Student: The target is the IrrE N-terminal-like domain-containing protein from Bifidobacteriaceae.

Target sequence: MGLSIVSRDLPRDICGLYDDRHRLILLADWLSQRQRRCTLCHELIHARHHDPGCGTRYGIKCERRCRRETALALISPVDYGMAEEVYEGNTWMMAVELGVTVQVLSDYRQLLYDSGVCVQ

Starting minibinder: NPSIEEIIDIIFKYIKFFREAKENGELSNEEIKEEADKIMAKFAPELSPELIEVFSRAFKSITS

In silico complex, binder last:
């Protein structure tokens, strides 16, 4: 069950997609290194779960799960804690330090908030 | 019968061609929309909904 990964000049509002019918990941070729890392991780998680396409109630839940798993895969609690100490919650500087996008960092923070963990 | 990767390459080549033709004044928005609809209809049986959305957005960006 092969997985293909290709990069193309996608519309600027689409960083990537996963197509389970073809086991295909399509990435935008204009992504920064941090964007590519986060986008590829996101699409690989969809591929691991054989997620169907968006546009249904299940599509919304699959996307929410994928964002959660992406954040947990790319950000460790130790690295997060050290970055928080150094940058005092500055979102941009923390995202750069952690090697992720602001969206992935925001997803990680939302997970901490939802779990009731006290964020300093 | 072409593979999905070959179809993707073909459609992106059309997208690039239409961008250039619009910039050069060789094709109007209406002509591009008509040709884009034909291309999408030709390949629709092979395309997933995700790919259809991507290509549709790409063609629309040329004529917006």
């Amino acid at each position: 069950m092969g997985l293909s990964i290709v990069s193309r000049d996608l519309p600027r509002d689409i960083c990537g997609l996963y197509d389970d019918r073809h086991r295909l990941i399509l990435l935008a070729d204009w992504l920064s290194q941090r964007q590519r890392r986060c986008t590829l991780c996101h699409e690989l998680i969809h591929a691991r779960h054989h997620d169907p396409g968006c546009g249904t109630r299940y599509g919304i839940k699959c996307e929410r799960r994928c964002r959660r798993e992406t954040a947990l895969a790319l950000i460790s609690p130790v690295d997060y804690g050290m970055a928080e100490e150094v940058y005092e919650g500055n979102t941009w500087m923390m995202a750069v330090e952690l090697g992720v996008t602001v969206q992935v960092l925001s997803d990680y923070r939302q997970l901490l908030y939802d779990s009731g963990v006290c964020v300093q | 019968n072409p593979s999905i990767e070959e179809i993707i390459d073909i459609i992106f080549k059309y997208i690039k061609f239409f961008r250039e033709a619009k910039e050069n004044g060789e094709l109007s928005n209406e002509e591009i929309k008509e040709e884009a609809d034909k291309i999408m209809a030709k390949f629709a049986p092979e395309l997933s909904p995700e790919l259809i959305e991507v290509f549709s957005r790409a063609f629309k960006s040329i004529t917006s």

Tutor: Every structure and outcome here comes from computational prediction, with nothing measured in an assay.

Student: The first round is I4R, where binder I4 rests against target H22. How does it affect recognition?

Tutor: Predicted recognition suffers, so the starting design remains the reference, our best so far. No reliable pose emerges; a long, charged arginine may be a poor replacement for a compact hydrophobic contact.

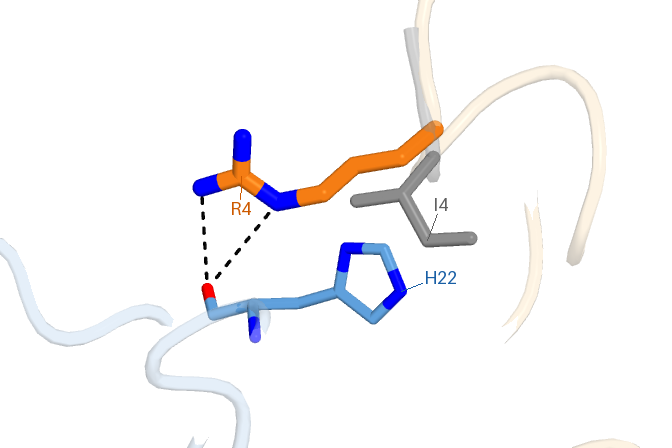
I4R near target H22, with the old side chain gray, the new one orange and target residues blue. Throughout, dashed lines are the polar contacts of just the one model drawn; the text follows the consensus of the predictions, so the two can differ.

Student: Next come R19M, S48E and V54I. Binder R19 grazes target D9, S48 hydrogen-bonds to target D19, and V54 meets target I14 and L17. Is binding gained or reduced?

Tutor: Reduced, in the prediction, and the reference stands. The pose is uncertain. Glutamate might repel target D19, but the three effects cannot be separated.

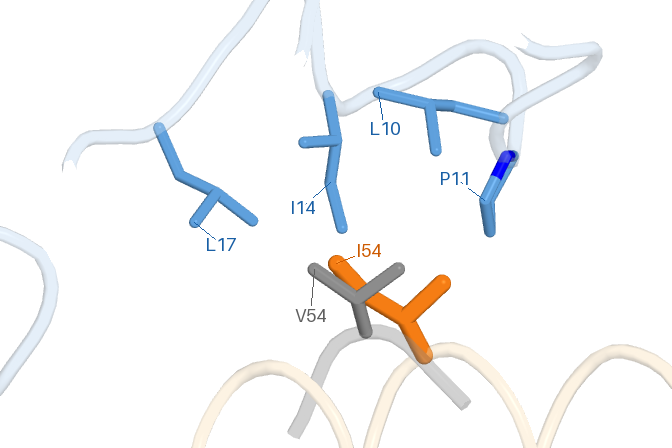
V54I with target L10, P11, I14 and L17.

Student: In which direction do E53K, V54L, A58M and S61E push binding? In binder helix 3, V54 touches target I14 and L17, A58 touches target P11, and the other two lack steady partners.

Tutor: Sharply upward, as modelled, and all four enter the reference. L54 packs against target L10 and P11, M58 lies on P11, E61 brushes it, and K53 has no regular partner. Binder S48 gains contact with target R21, while R57 leaves target I14. Larger hydrophobic side chains may cover this nonpolar patch better, though no single substitution can take the credit.

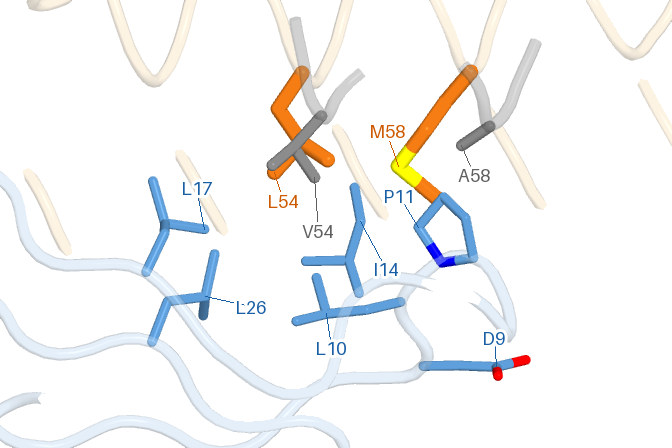
V54L and A58M with target L10, P11, I14 and L17.

Student: What happens to recognition with L47W, S48Y, L51K and L54I? The binder's L47 backbone bonds to target R21, and S48 contacts target D19 and R21. L51 skims target L17, L24 and their neighbours, while L54 sits on target L10 and P11.

Tutor: It is predicted to suffer badly, with no dependable pose, and none is kept. Bulky rings could crowd the binder's loop, and lysine brings charge toward target leucines.

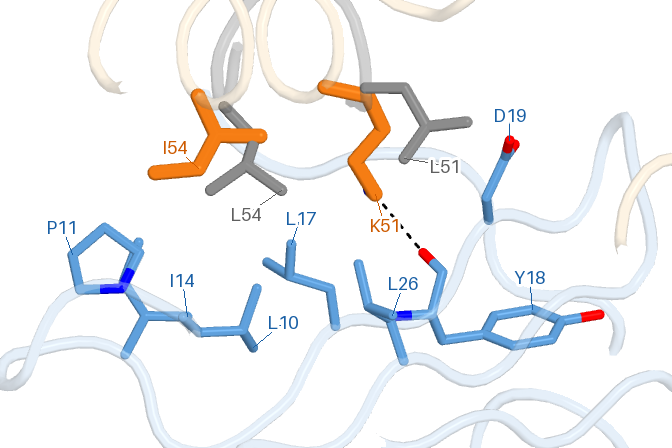
L54I and L51K with target L10, P11, L17, D19 and L26.

Student: Do F17E, E46D and R57K gain or lose binding? Binder F17 has no steady target contact, E46 makes a backbone hydrogen bond to target H22, and R57 touches target P11 and salt-bridges target D13.

Tutor: A gain is predicted, and all three carry forward. E17 stays unpartnered and D46 keeps the backbone bond. K57 retains both contacts and adds target I14; L54 reaches target L17, although E61 now approaches the like-charged target D13. Helix 3 may sit more snugly, but the cause is not isolated.

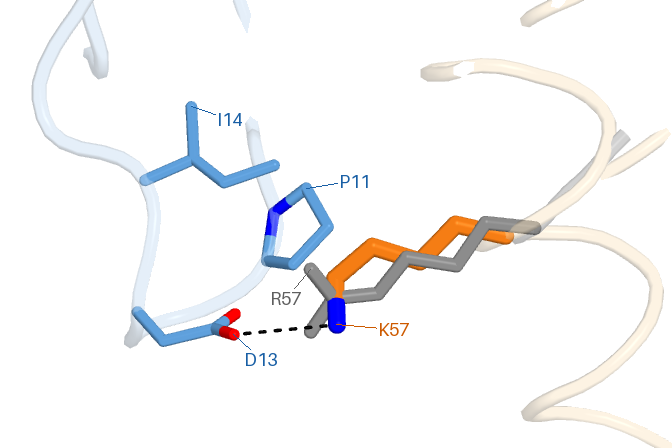
R57K with target P11, D13 and I14.

Student: Which way does S48N move binding? This binder loop serine hydrogen-bonds to target D19 and leans on target R21.

Tutor: Steeply downward in the model, so serine stays. No trustworthy pose results. Asparagine can also hydrogen-bond, which suggests that serine's small size or hydroxyl geometry matters.

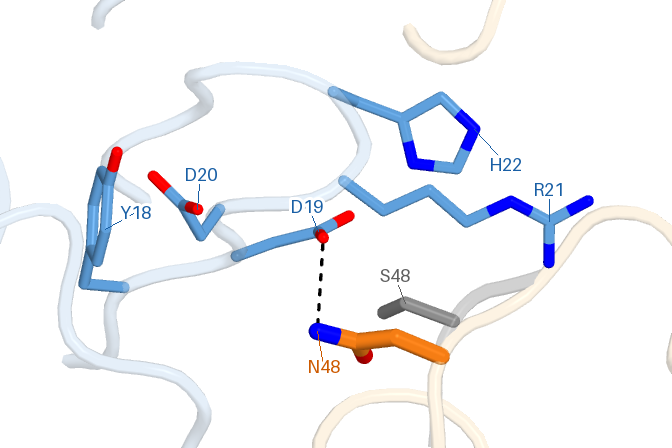
S48N with target D19, R21 and H22.

Student: Could you explain how D9Y affects recognition? Binder D9, in helix 1, forms a salt bridge with target R8.

Tutor: Computed recognition suffers greatly, and the reference holds. Tyrosine lies against target R8 and D9, and the pose shifts. Helix 1 gains hydrophobic contacts, but binder P45 and D46 lose their backbone bonds to target R21 and H22. The added packing apparently cannot replace the charge pair.

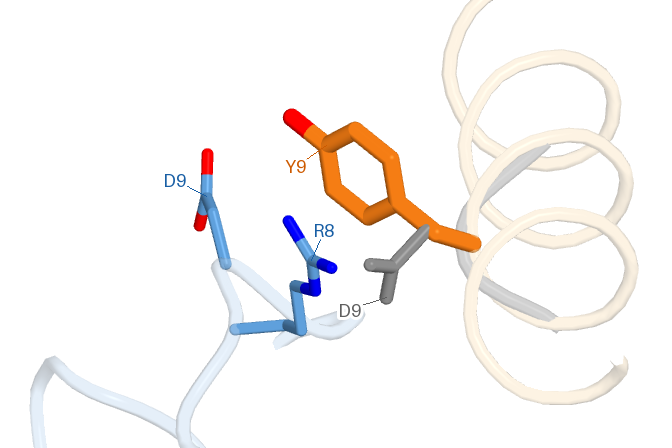
D9Y with target R8 and D9, the old binder laid onto the new pose.

Student: Is binding gained or reduced with E5I? Binder E5, also in helix 1, hydrogen-bonds to target S4 and touches target V6.

Tutor: Gained, by prediction, and I5 joins the reference. The hydrogen bond goes while the V6 contact remains. Isoleucine probably suits that valine better and costs less to remove from water.

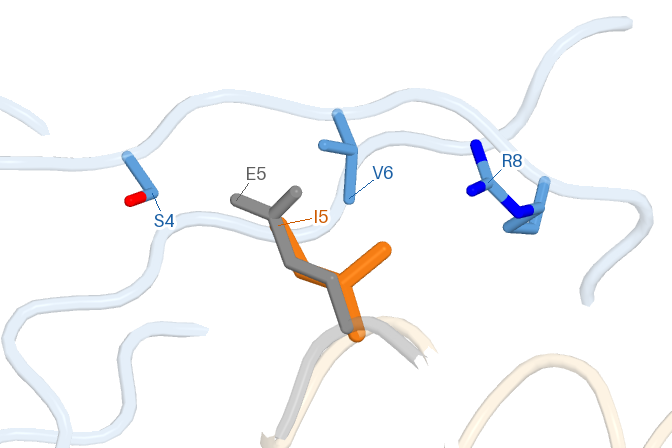
E5I with target S4, V6 and R8.

Student: Where do L47E, L51S and K57R push binding? Binder L47 has its backbone bond to target R21, L51 lightly touches target L17, D19, H22 and L26, and K57 meets target P11, D13 and I14.

Tutor: Far downward, as computed, so none is adopted. There is no convincing pose. Arginine at 57 was compatible with docking earlier, so my suspicion falls on making two leucines polar.

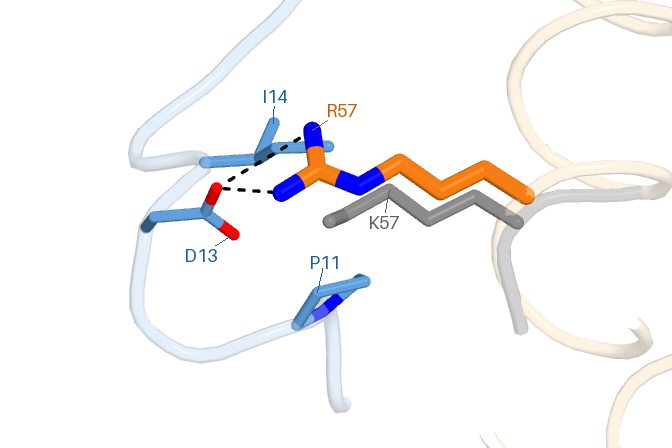
K57R with target P11, D13 and I14.

Student: How does recognition respond to L47S alone, at the binder loop residue whose backbone bonds to target R21?

Tutor: It suffers heavily in the prediction, and leucine stays. The backbone bond survives, binder F12 gains target L10, and binder E50 switches its hydrogen bond from the backbone of target G53 to C54. These contacts do not explain the drop; perhaps leucine supports the loop's shape.

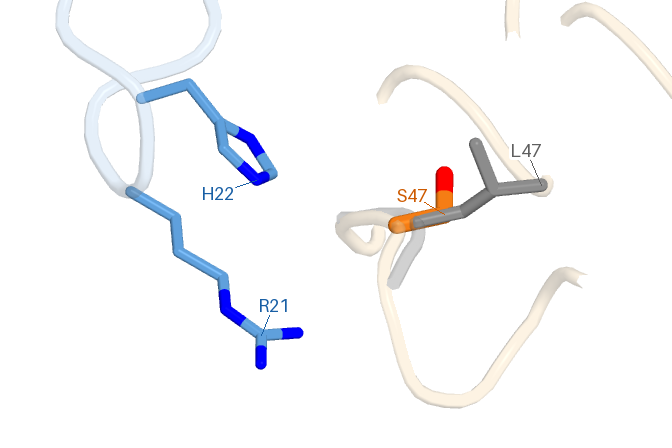
L47S with target R21 and H22.

Student: Is there a gain or a loss with D46P, K53L and L54A? Binder D46 has a backbone bond to target H22, K53 grazes target C54, and L54 covers target L10, P11 and L17.

Tutor: A large predicted loss, leaving the reference unchanged and the pose unresolved. Alanine would shed hydrophobic contact and proline could distort the end of helix 2; either might contribute.

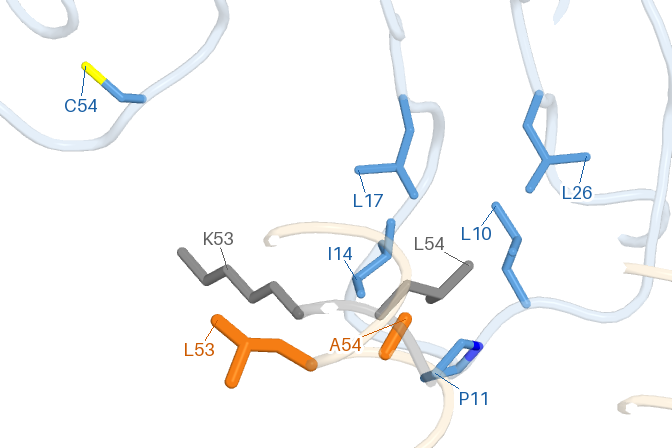
L54A and K53L with target L10, P11, L17 and C54.

Student: In which direction does L54R push binding, changing only that leucine on target L10, P11 and L17?

Tutor: Strongly downward, the model says, so L54 remains. The variant cannot be placed with confidence, plausibly because this nonpolar patch accommodates charge poorly.

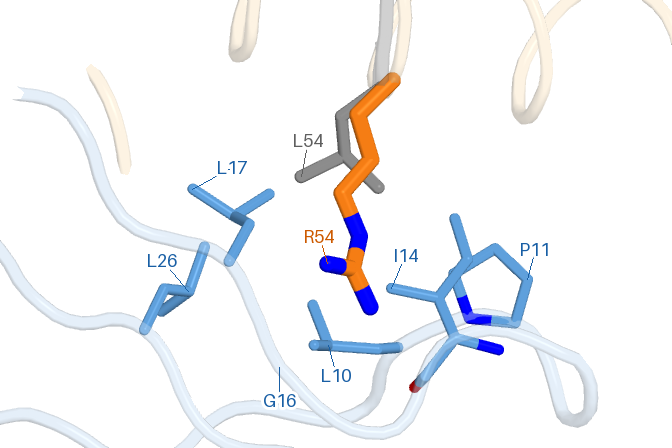
L54R with target L10, P11, I14 and L17, the variant laid onto the earlier design's pose.

Student: What do E6Q, E26I, I32V and D46E do to recognition? Of these binder residues, only D46 has a steady contact, its backbone bond to target H22.

Tutor: Predicted recognition looks essentially the same, and the reference is retained. E46 keeps that bond and the others remain unengaged. Either acid seems adequate for a backbone contact.

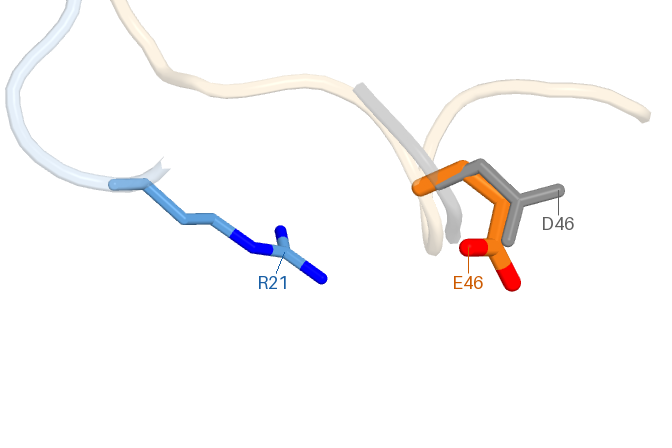
D46E with target R21.

Student: Is binding gained or reduced with I4T, P45W, E50T and M58A? Binder I4 touches target H22, P45 has a backbone bond to target R21, E50 bonds to target G53 near D19, and M58 lies on target P11.

Tutor: Greatly reduced, as modelled, and all are discarded. T4 still meets H22, but W45 disengages, T50 loses the hydrogen bond, and A58 only brushes P11, which binder K57 also leaves. Binder F12 gains target L10. The losses probably outweigh that gain and any relief of repulsion near target D19.

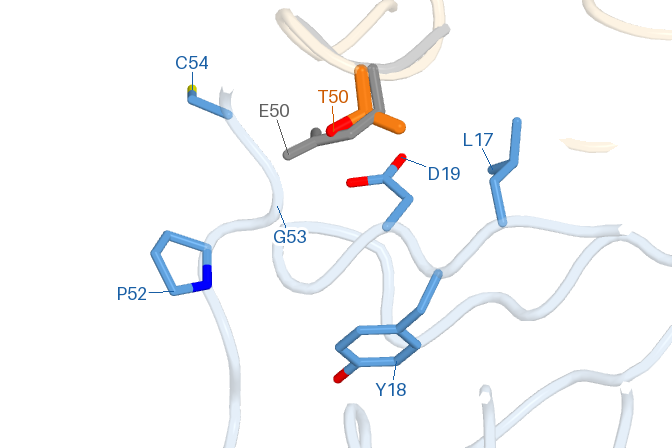
E50T with target L17, Y18, D19 and G53.

Student: Which way does D9F send binding, replacing the binder aspartate paired with target R8?

Tutor: A long way down in the prediction, so aspartate stays. Phenylalanine rests on R8, binder R19 salt-bridges target D9, and binder F12 and L51 gain target L10 and L24, respectively. As with tyrosine, extra contacts seem unable to offset losing the original salt bridge.

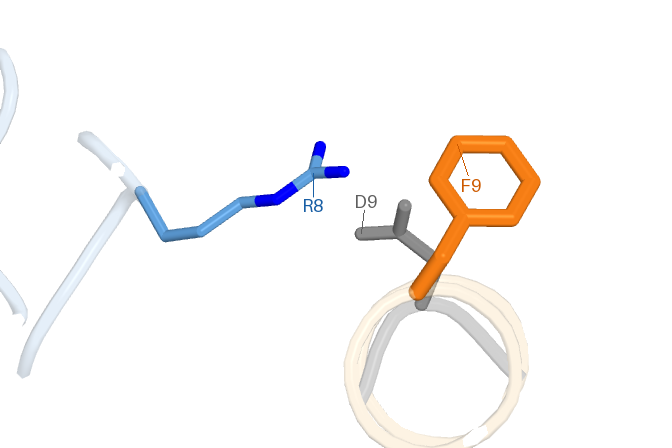
D9F with target R8.

Student: How is recognition affected by I4M, F12Y and E61D? Binder I4 meets target H22, F12 lies against target R8, and E61 sits near the like-charged target D13.

Tutor: It is expected to suffer severely, and the reference stands. M4 and Y12 keep their packing, Y12 bonds to the backbone of target D9, and D61 has no steady partner. Binder N1 adds a backbone bond to target S4. Nothing in these contacts accounts for the decline.

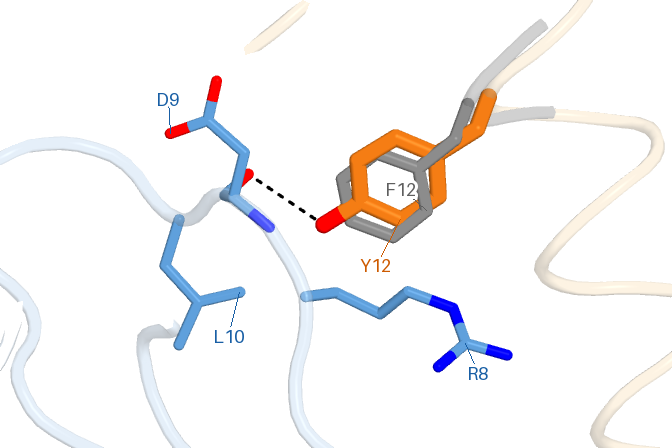
F12Y with target R8, D9 and L10.

Student: Which design comes out best overall?

Tutor: The one carrying E5I, F17E, E46D, E53K, V54L, R57K, A58M and S61E. Its predicted binding is far better than the starting design's, and its interface is confidently modelled.

Its sequence is: NPSIIEIIDIIFKYIKEFREAKENGELSNEEIKEEADKIMAKFAPDLSPELIKLFSKMFKEITS

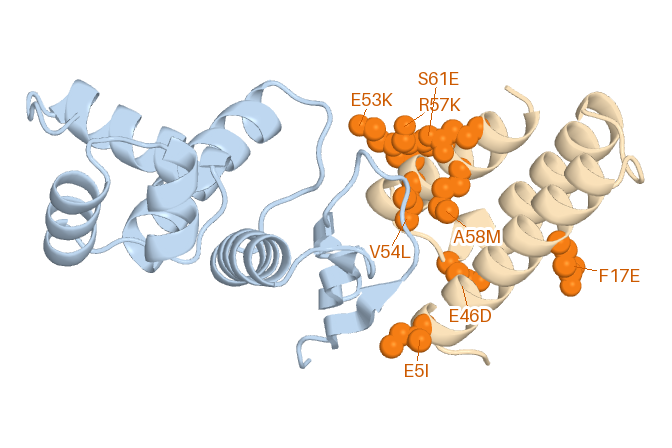
The final complex, with the target pale blue, the binder pale orange and side chains that differ from the start as orange spheres.

Student: So what does this target want from a binder?

Tutor: In helix 1, the predictions favor isoleucines at 4 and 5 against target H22 and V6, and aspartate at 9 paired with target R8, with F12 alongside. Binder positions 45 to 47 hold target R21 and H22 through backbone bonds. Either acid appears acceptable at 46, whereas leucine is preferred at 47 and serine at 48, facing target D19.

In helix 3, they favor leucine at 54 on target L10, P11 and L17. Methionine at 58 on target P11, lysine at 57 by target D13 and glutamate at 50 by target G53 have support only from grouped substitutions.

They argue against arginine at 4 or 54, aromatic rings at 9, serine at 47 and asparagine at 48.